# Fitting a minibinder to a largely nonpolar site on an SRPBCC family protein

A site made mostly of aliphatic side chains, prolines and glycines offers few polar groups with which to orient a partner. This is the problem posed here to a 75-residue minibinder by an SRPBCC family protein from Pseudomonadota. All structures and binding outcomes below come from prediction rather than experiment.

Target sequence: MTVPKVAVTRQAVIPGTPEEVFSFIAAEDVLPKVLTGYGPLPAVVRTSDKTGAWDRPGSARRIHLADGSTVREQVTDHDGPRFFAYRVWEFGNPILRGLADEARGEWTFAAAPGGTQVSWTYTFTARNSLAAVPLSGIARWLWRGYMDVCLDNAMRIMGERASRS

Starting binder sequence: SDNFTVKEIAEIIIKQMHAAGRKNATVLAFLEDIYELAEDVAADNPGDEDVKELLELLKAYIKEYQKRVAEDNAQ

Structure prediction before any mutation:
Amino acid sequence: MTVPKVAVTRQAVIPGTPEEVFSFIAAEDVLPKVLTGYGPLPAVVRTSDKTGAWDRPGSARRIHLADGSTVREQVTDHDGPRFFAYRVWEFGNPILRGLADEARGEWTFAAAPGGTQVSWTYTFTARNSLAAVPLSGIARWLWRGYMDVCLDNAMRIMGERASRS
Amino acid sequence: SDNFTVKEIAEIIIKQMHAAGRKNATVLAFLEDIYELAEDVAADNPGDEDVKELLELLKAYIKEYQKRVAEDNAQ
Repeated sequence: MTVPKVAVTRQAVIPGTPEEVFSFIAAEDVLPKVLTGYGPLPAVVRTSDKTGAWDRPGSARRIHLADGSTVREQVTDHDGPRFFAYRVWEFGNPILRGLADEARGEWTFAAAPGGTQVSWTYTFTARNSLAAVPLSGIARWLWRGYMDVCLDNAMRIMGERASRS
Repeated sequence: SDNFTVKEIAEIIIKQMHAAGRKNATVLAFLEDIYELAEDVAADNPGDEDVKELLELLKAYIKEYQKRVAEDNAQ
């Protein structure tokens, strides 16, 4: 029996070169700047327990969220400036904890008019087929918005940097 | 804290949809979409009581939102 997956892909053109946008998105300190919350989904407030450099696949850490929950994260791919990927597991958030075993995030970067076209795919692995049903609703109506807030924040920050050059 | 039940998760999703200004018809369409998904799960898991419970929950929400959409249309 195939383990069900629920995926969301969001795209944006972010000001800056692929190298600049990759460097921002893959930065160790990016998450609190861009994951500022959406509806019941909490902001990221800090990270801890980093096991290695964040540009090195295999490095892991703990993400702390504004609701007091945590999730674990590991870089799986750091291929600047084209590709950045990670996995997350042990969701502490009560909306996700019972529904998702883990997730994988994948970012691609390509030069485009106005900056860099990013494509961000977030793929949940559901705990089982039943969990995939409400998780699909969460993905469409909660997680999509959470990702869009992140992309909007990235566009604003990188736009501000570009106007200062 | 404890995991949310499927009912609580449905209520969280619907609440967010309303907070984002979505119409009753949009909520109804969402409920119908996930009902079809739940039917697929039921077909793959005949006799599963948890899936039966999900289907009954979704039927109840669909009935409520059909009423709301009808009230919206009637003015």

Each variant is made from the running best, initially the starting design. Replacements are always in the binder, and each contact names the binder residue first and its target partners second.

## 1. Positions 9, 12 and 30

The replacements are isoleucine 9 to valine, isoleucine 12 to tyrosine and phenylalanine 30 to tyrosine. In helix 1, Ile9 meets Leu99 and Ile138, and Ile12 meets Pro40 and Ile95. In helix 2, Phe30 covers Gly137 and Trp141.

The variant is predicted to bind far more weakly than the running best. Val9 trades Ile138 for Ile95 and Pro134, Tyr12 keeps only Ile95, and Tyr30 retains both partners. Binder Gln16 loses its hydrogen bond to Tyr38. Disturbed packing along helix 1 may be responsible.

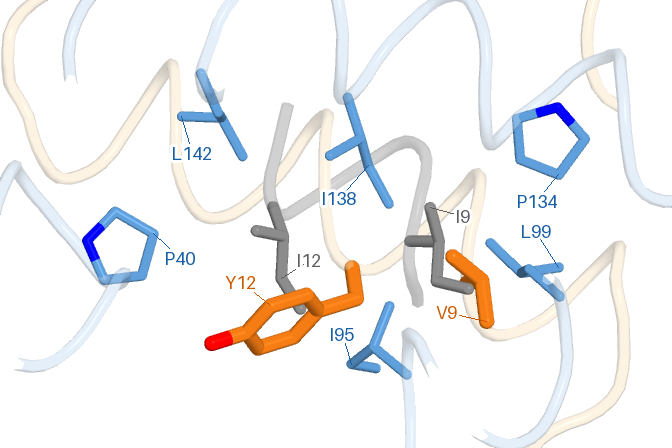
Isoleucine 9 to valine and isoleucine 12 to tyrosine (old side chains gray, new orange), with target Pro40, Ile95, Leu99 and Ile138 in blue. These views use one predicted model apiece and draw its polar contacts as dashes; some don't hold up in repeat predictions, and the text doesn't count them.

## 2. Positions 2, 3 and 16

This variant changes aspartate 2 to tryptophan, asparagine 3 to tyrosine and glutamine 16 to valine. The first two, in the opening loop, hydrogen-bond to Arg97. Gln16, in helix 1, hydrogen-bonds to Tyr38 and touches Leu142.

The computed effect on binding is strongly unfavorable. The binder shifts: Trp2 reaches Leu130, Tyr3 finds no stable partner, and Val16 meets Pro40. Losing the three original hydrogen bonds plausibly contributes.

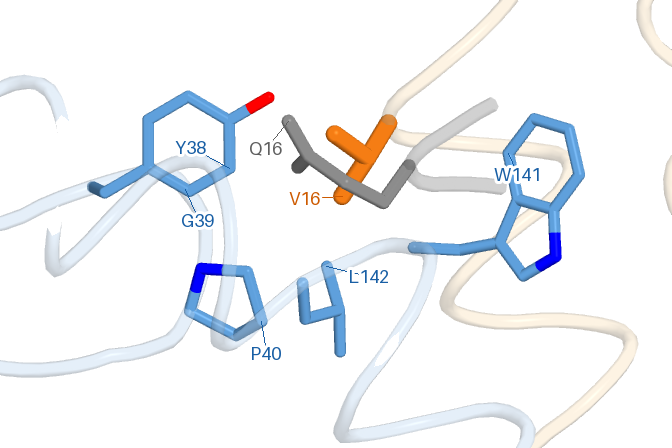
Glutamine 16 to valine, with target Tyr38, Pro40 and Leu142.

## 3. Positions 9, 38 and 54

Isoleucine 9 to leucine accompanies alanine 38 to methionine and leucine 54 to glutamate. Ile9 contacts Leu99 and Ile138, Ala38 in helix 2 contacts Val133, and Leu54 in helix 3 contacts Leu130 and Val133.

Predicted binding trails that of the running best by a wide margin. No reliable bound arrangement emerges, so contacts cannot explain the loss. Crowding, or a charge beside nonpolar residues, is a possible cause.

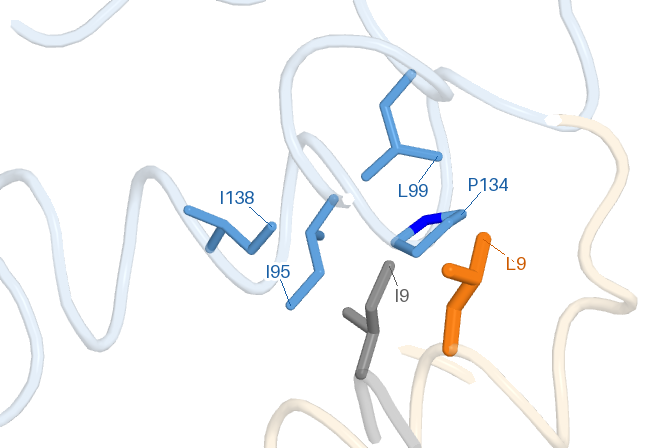
Isoleucine 9 to leucine, with target Ile95, Leu99 and Ile138.

## 4. Positions 13, 26 and 41

The replacements are isoleucine 13 to leucine, threonine 26 to isoleucine and valine 41 to tyrosine. Ile13, in helix 1, rests on Gly137, Ile138 and Trp141. In helix 2, Thr26 touches Trp141 and Val41 touches Ser129.

This form is predicted to perform better than the running best and takes its place. In a shifted pose, Leu13 meets Ile95 and Ile138, Ile26 stays on Trp141, and Tyr41 spans Ser129 and Leu130. Added nonpolar packing may outweigh the opening loop's lost hydrogen bonds to Arg97, although no single replacement can be credited.

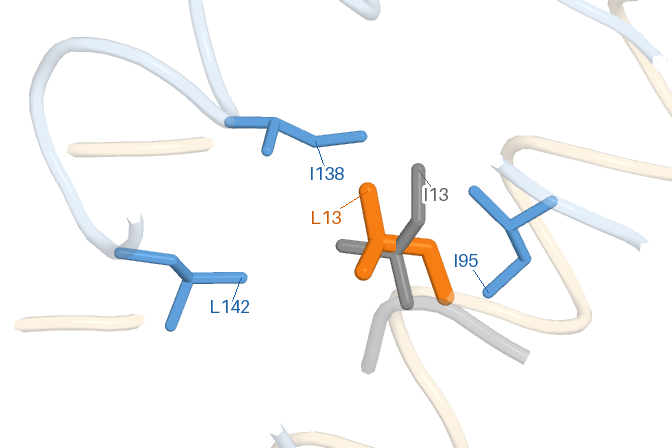
Isoleucine 13 to leucine, with the old binder laid onto the new pose beside target Ile95, Ile138 and Leu142.

## 5. Positions 16 and 34

Glutamine 16 to serine is paired with isoleucine 34 to leucine. Gln16 now only grazes Pro40 and Ile95, while Ile34, in helix 2, lies against Val133.

Predicted binding is essentially unchanged, and the running best stays. Ser16 remains marginal, and Leu34 meets Val133 and Pro134. Shortening a peripheral side chain and exchanging aliphatic isomers seem to matter little here.

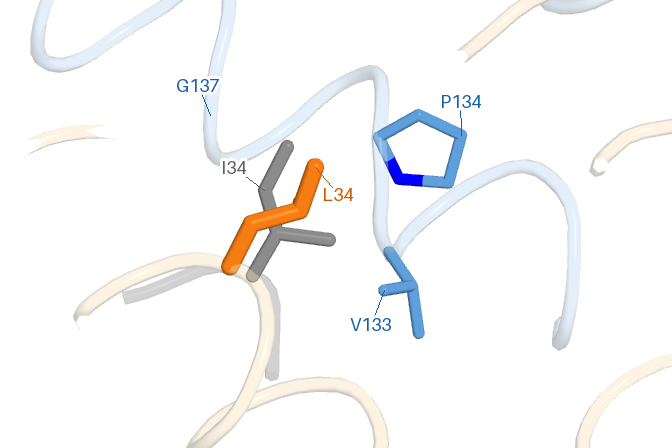
Isoleucine 34 to leucine, with target Val133, Pro134 and Gly137.

## 6. Positions 16, 26 and 37

This variant changes glutamine 16 to asparagine, isoleucine 26 to alanine and leucine 37 to tyrosine. Gln16 brushes Pro40 and Ile95, Ile26 touches Trp141, and Leu37, in helix 2, touches Val133.

In the model, it looks like a worse binder than the running best. Asn16 stays peripheral, Ala26 has no steady partner, and Tyr37 adds Ser136. Lost packing on target Trp141 may contribute, as may the bulk of the new ring.

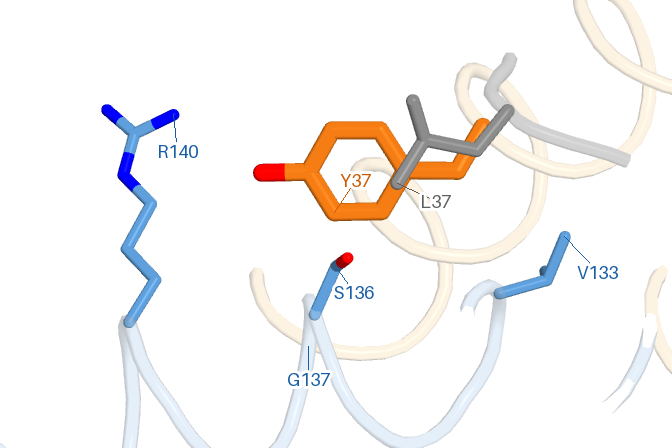
Leucine 37 to tyrosine, with target Val133 and Ser136.

## 7. Positions 34 and 51

The replacements are isoleucine 34 to leucine and valine 51 to alanine. Ile34 contacts Val133, and Val51, in helix 3, contacts Leu130.

The variant is expected to bind more weakly than the running best. Both new side chains only skim the target, and binder Ala20 loses Gly39 and Pro40. Since Leu34 is tolerated in variant 5, the shortened side chain at 51 is the likelier cause.

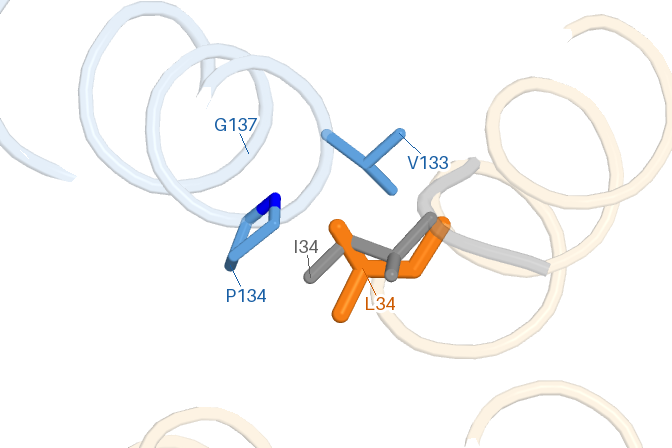
Isoleucine 34 to leucine, beside target Val133, Pro134 and Gly137.

## 8. Positions 13 and 41

Leucine 13 to isoleucine and tyrosine 41 to valine restore two starting residues. Leu13 contacts Ile95 and Ile138, and Tyr41 contacts Ser129 and Leu130.

The predicted effect on binding is unfavorable. Ile13 returns to Gly137, Ile138 and Trp141, and Val41 reaches only Ser129. Binder Ile26 alone therefore seems insufficient for the gain in variant 4, to which Leu13, Tyr41 or both contribute.

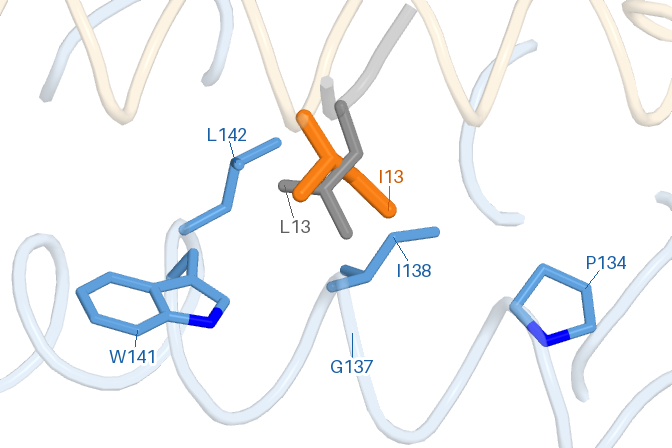
Leucine 13 to isoleucine, with the old binder laid onto the new pose near target Gly137, Ile138 and Trp141.

## 9. Positions 30 and 37

Phenylalanine 30 to leucine accompanies leucine 37 to histidine. Phe30 covers Gly137 and Trp141, and Leu37 meets Val133.

Modelled binding resembles that of the running best, which is retained. Leu30 keeps both partners, and His37 touches Val133 and Ser136. Packing at binder position 30 apparently does not require an aromatic ring.

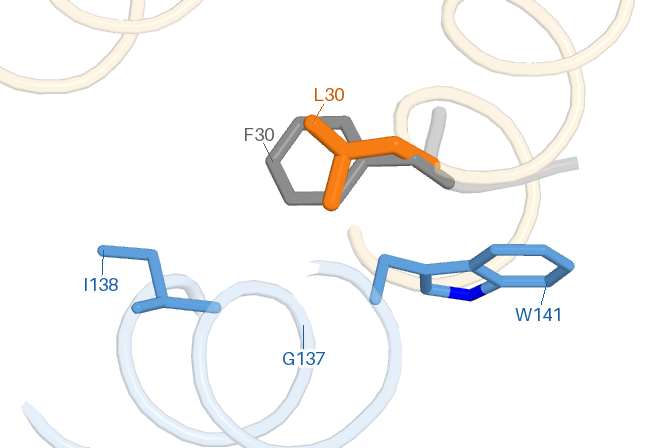
Phenylalanine 30 to leucine, with target Gly137, Ile138 and Trp141.

## 10. Positions 9 and 38

The replacements are isoleucine 9 to leucine and alanine 38 to leucine. Ile9 now sits against Ile95, Gly98 and Leu99, while Ala38 scarcely reaches Val133.

This form is predicted to perform far worse than the running best, and it cannot be placed reliably on the target. Like variant 3, it combines binder Leu9 with a larger residue at 38. Either altered branching or added bulk could spoil the fit.

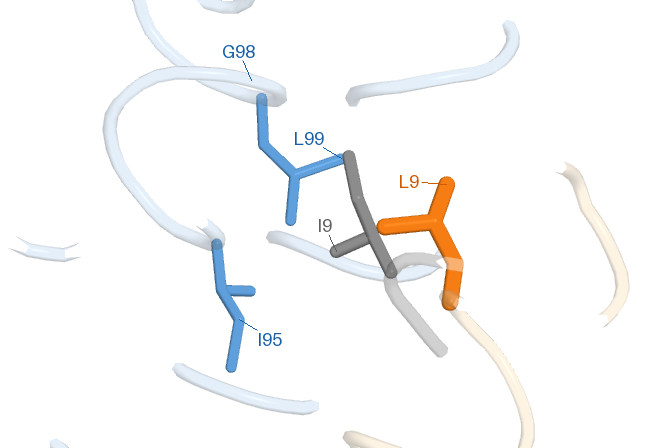
Isoleucine 9 to leucine, with target Ile95, Gly98 and Leu99.

## 11. Positions 22 and 30

This variant changes arginine 22 to methionine and phenylalanine 30 to methionine. Arg22, in the loop after helix 1, lies against Tyr38 and hydrogen-bonds to it and to the Trp141 backbone. Phe30 covers Gly137 and Trp141.

Predicted binding improves, and the variant becomes the running best. Met22 lies across Tyr38, Gly39, Pro40 and Leu142, Met30 keeps both partners, and binder Met17 gains Pro40. A flexible nonpolar chain may suit this target loop better than a charged one, though the two replacements are not tested separately.

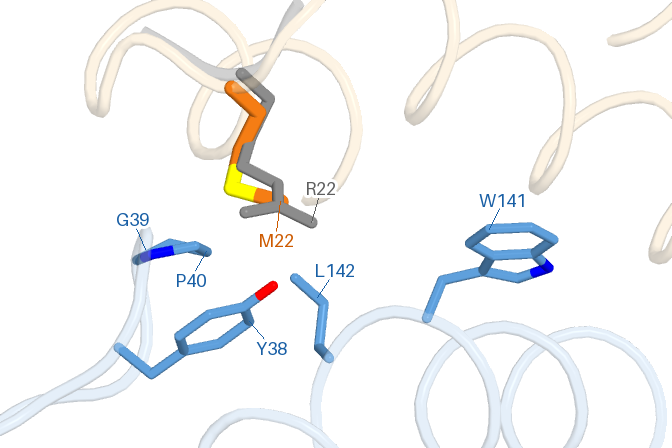
Arginine 22 to methionine, with target Tyr38, Gly39, Pro40 and Leu142.

## 12. Positions 17 and 30

Methionine 17 to glycine is paired with methionine 30 to arginine. Met17, in helix 1, contacts Pro40 and Leu142, and Met30 contacts Gly137 and Trp141.

The variant is computed to bind far more weakly than the running best. With no dependable pose, any explanation rests on general chemistry. Glycine removes a side chain and may loosen the helix, while arginine would bring positive charge near target Arg140.

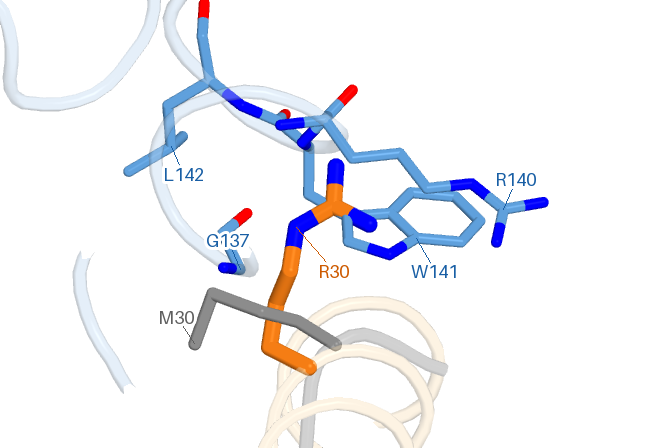
Methionine 30 to arginine, with the variant laid onto the earlier pose beside target Gly137, Arg140 and Trp141.

## 13. Positions 4, 6 and 29

The replacements are phenylalanine 4 to isoleucine, valine 6 to alanine and alanine 29 to valine. Phe4, in the opening loop, grazes Pro94. Val6 in helix 1 meets Leu130, and Ala29 in helix 2 meets Trp141.

The modelled effect on binding is unfavorable. Ile4 grazes Gly98 instead, while Ala6 and Val29 keep the same partners, so the contacts leave the decline unexplained.

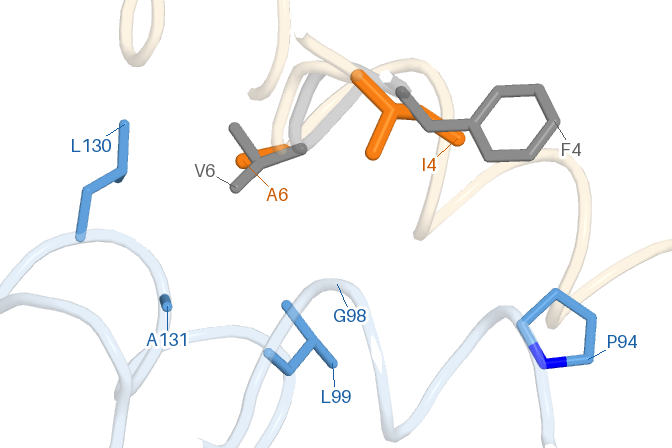
Valine 6 to alanine and phenylalanine 4 to isoleucine, with target Pro94, Gly98 and Leu130.

## 14. Positions 2 and 13

Aspartate 2 to methionine accompanies leucine 13 to tryptophan. Asp2 now forms a salt bridge with Arg97, and Leu13 contacts Ile95 and Ile138.

Expected binding falls far behind that of the running best. Met2 has no stable partner, Trp13 adds Leu142, and binder Met22 loses Tyr38. The missing salt bridge and crowding by the indole ring are both plausible causes.

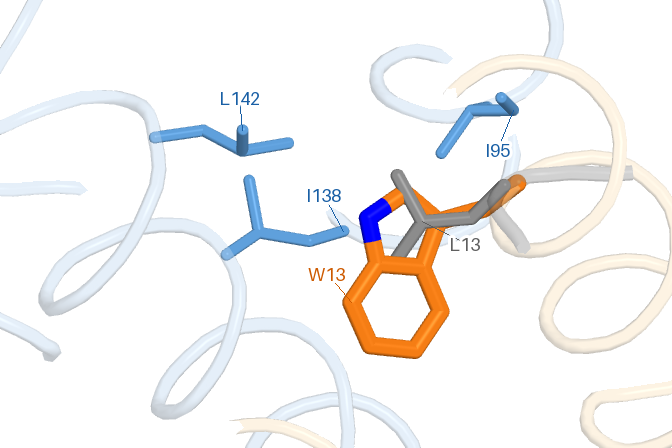
Leucine 13 to tryptophan, with target Ile95, Ile138 and Leu142.

## 15. Positions 13, 26 and 33

This variant changes leucine 13 to phenylalanine, isoleucine 26 to glutamate and aspartate 33 to glutamate. Leu13 meets Ile95 and Ile138, and Ile26 now only brushes Trp141. Asp33, in helix 2, forms a salt bridge with Arg140 and a hydrogen bond to Trp141.

This form is predicted to perform much worse than the running best. Glu33 preserves both polar interactions, and Glu26 has no steady contact. Phe13 adds Leu142, while binder Met22 loses Tyr38 and Leu142. As in variant 14, a ring at 13 may displace neighboring packing.

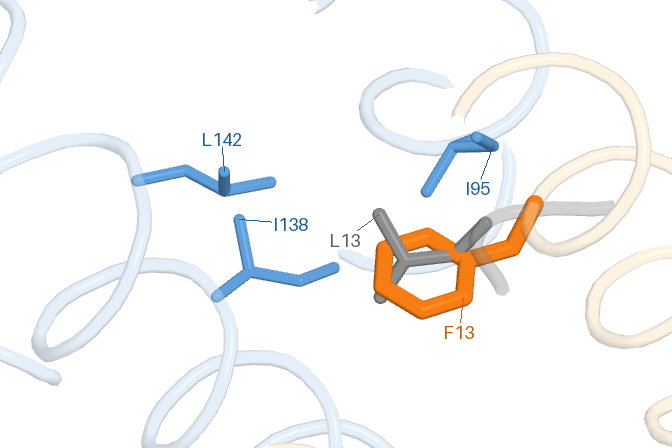
Leucine 13 to phenylalanine, with target Ile95, Ile138 and Leu142.

## 16. Positions 13, 37 and 41

The replacements are leucine 13 to isoleucine, leucine 37 to phenylalanine and tyrosine 41 to valine. Leu13 contacts Ile95 and Ile138, Leu37 contacts Val133, and Tyr41 contacts Ser129 and Leu130.

Predicted binding weakens greatly relative to the running best. The binder moves, leaving Ile13 on Pro134, Phe37 on Ala132, Val133 and Ser136, and Val41 on Ser129 and Val133. Binder Ile9 loses Ile95 and Gly98. The two reversions are already costly in variant 8, and the ring at 37 may add to that cost.

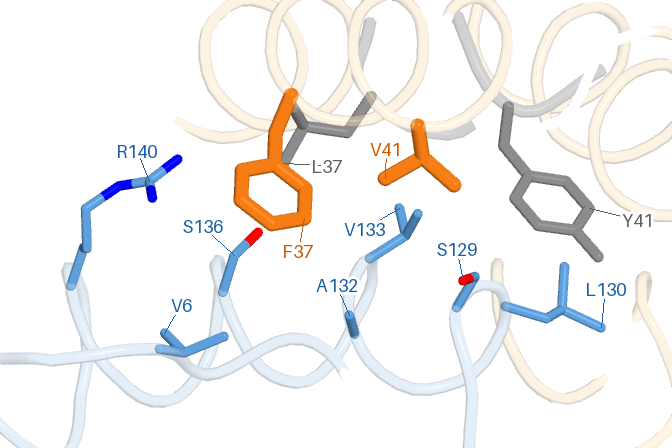
Leucine 37 to phenylalanine and tyrosine 41 to valine, with target Ser129, Leu130, Ala132, Val133 and Ser136.

## What the predictions favor

The best design overall is variant 11, which has a confidently modelled interface and is predicted to bind better than the start. It carries Leu13, Ile26 and Tyr41 from variant 4, together with Met22 and Met30.

Final binder sequence: SDNFTVKEIAEILIKQMHAAGMKNAIVLAMLEDIYELAEDYAADNPGDEDVKELLELLKAYIKEYQKRVAEDNAQ

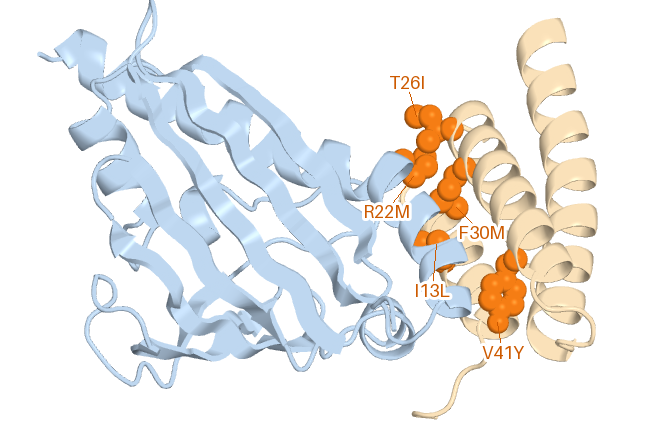
The final complex, with the target pale blue, the binder pale orange and the side chains that differ from the start as orange spheres.

The predictions favor a broad face of mostly medium-sized nonpolar side chains. Binder Ile9, Ile12 and Leu13 cover the patch formed by target Ile95, Leu99 and Ile138. Binder Met17, Ala20 and Met22 gather around target Pro40, and binder Met30 lies over target Gly137 and Trp141, where phenylalanine and leucine also appear acceptable. Binder Val6, Ile34, Leu37, Tyr41 and Val51 cover the target helix from Ser129 to Gly137. Two acidic binder residues, Asp2 and Asp33, pair with target Arg97 and Arg140, respectively.

Because the replacements come in combinations, the cautions are provisional. In the binder, the predictions disfavor aromatic rings at 13, isoleucine at 13 together with valine at 41, and leucine at 9 together with a larger residue at 38. They also argue against removing the acid at 2, trimming the side chains at 17 or 51, and placing charge at the nonpolar positions 26, 30 or 54.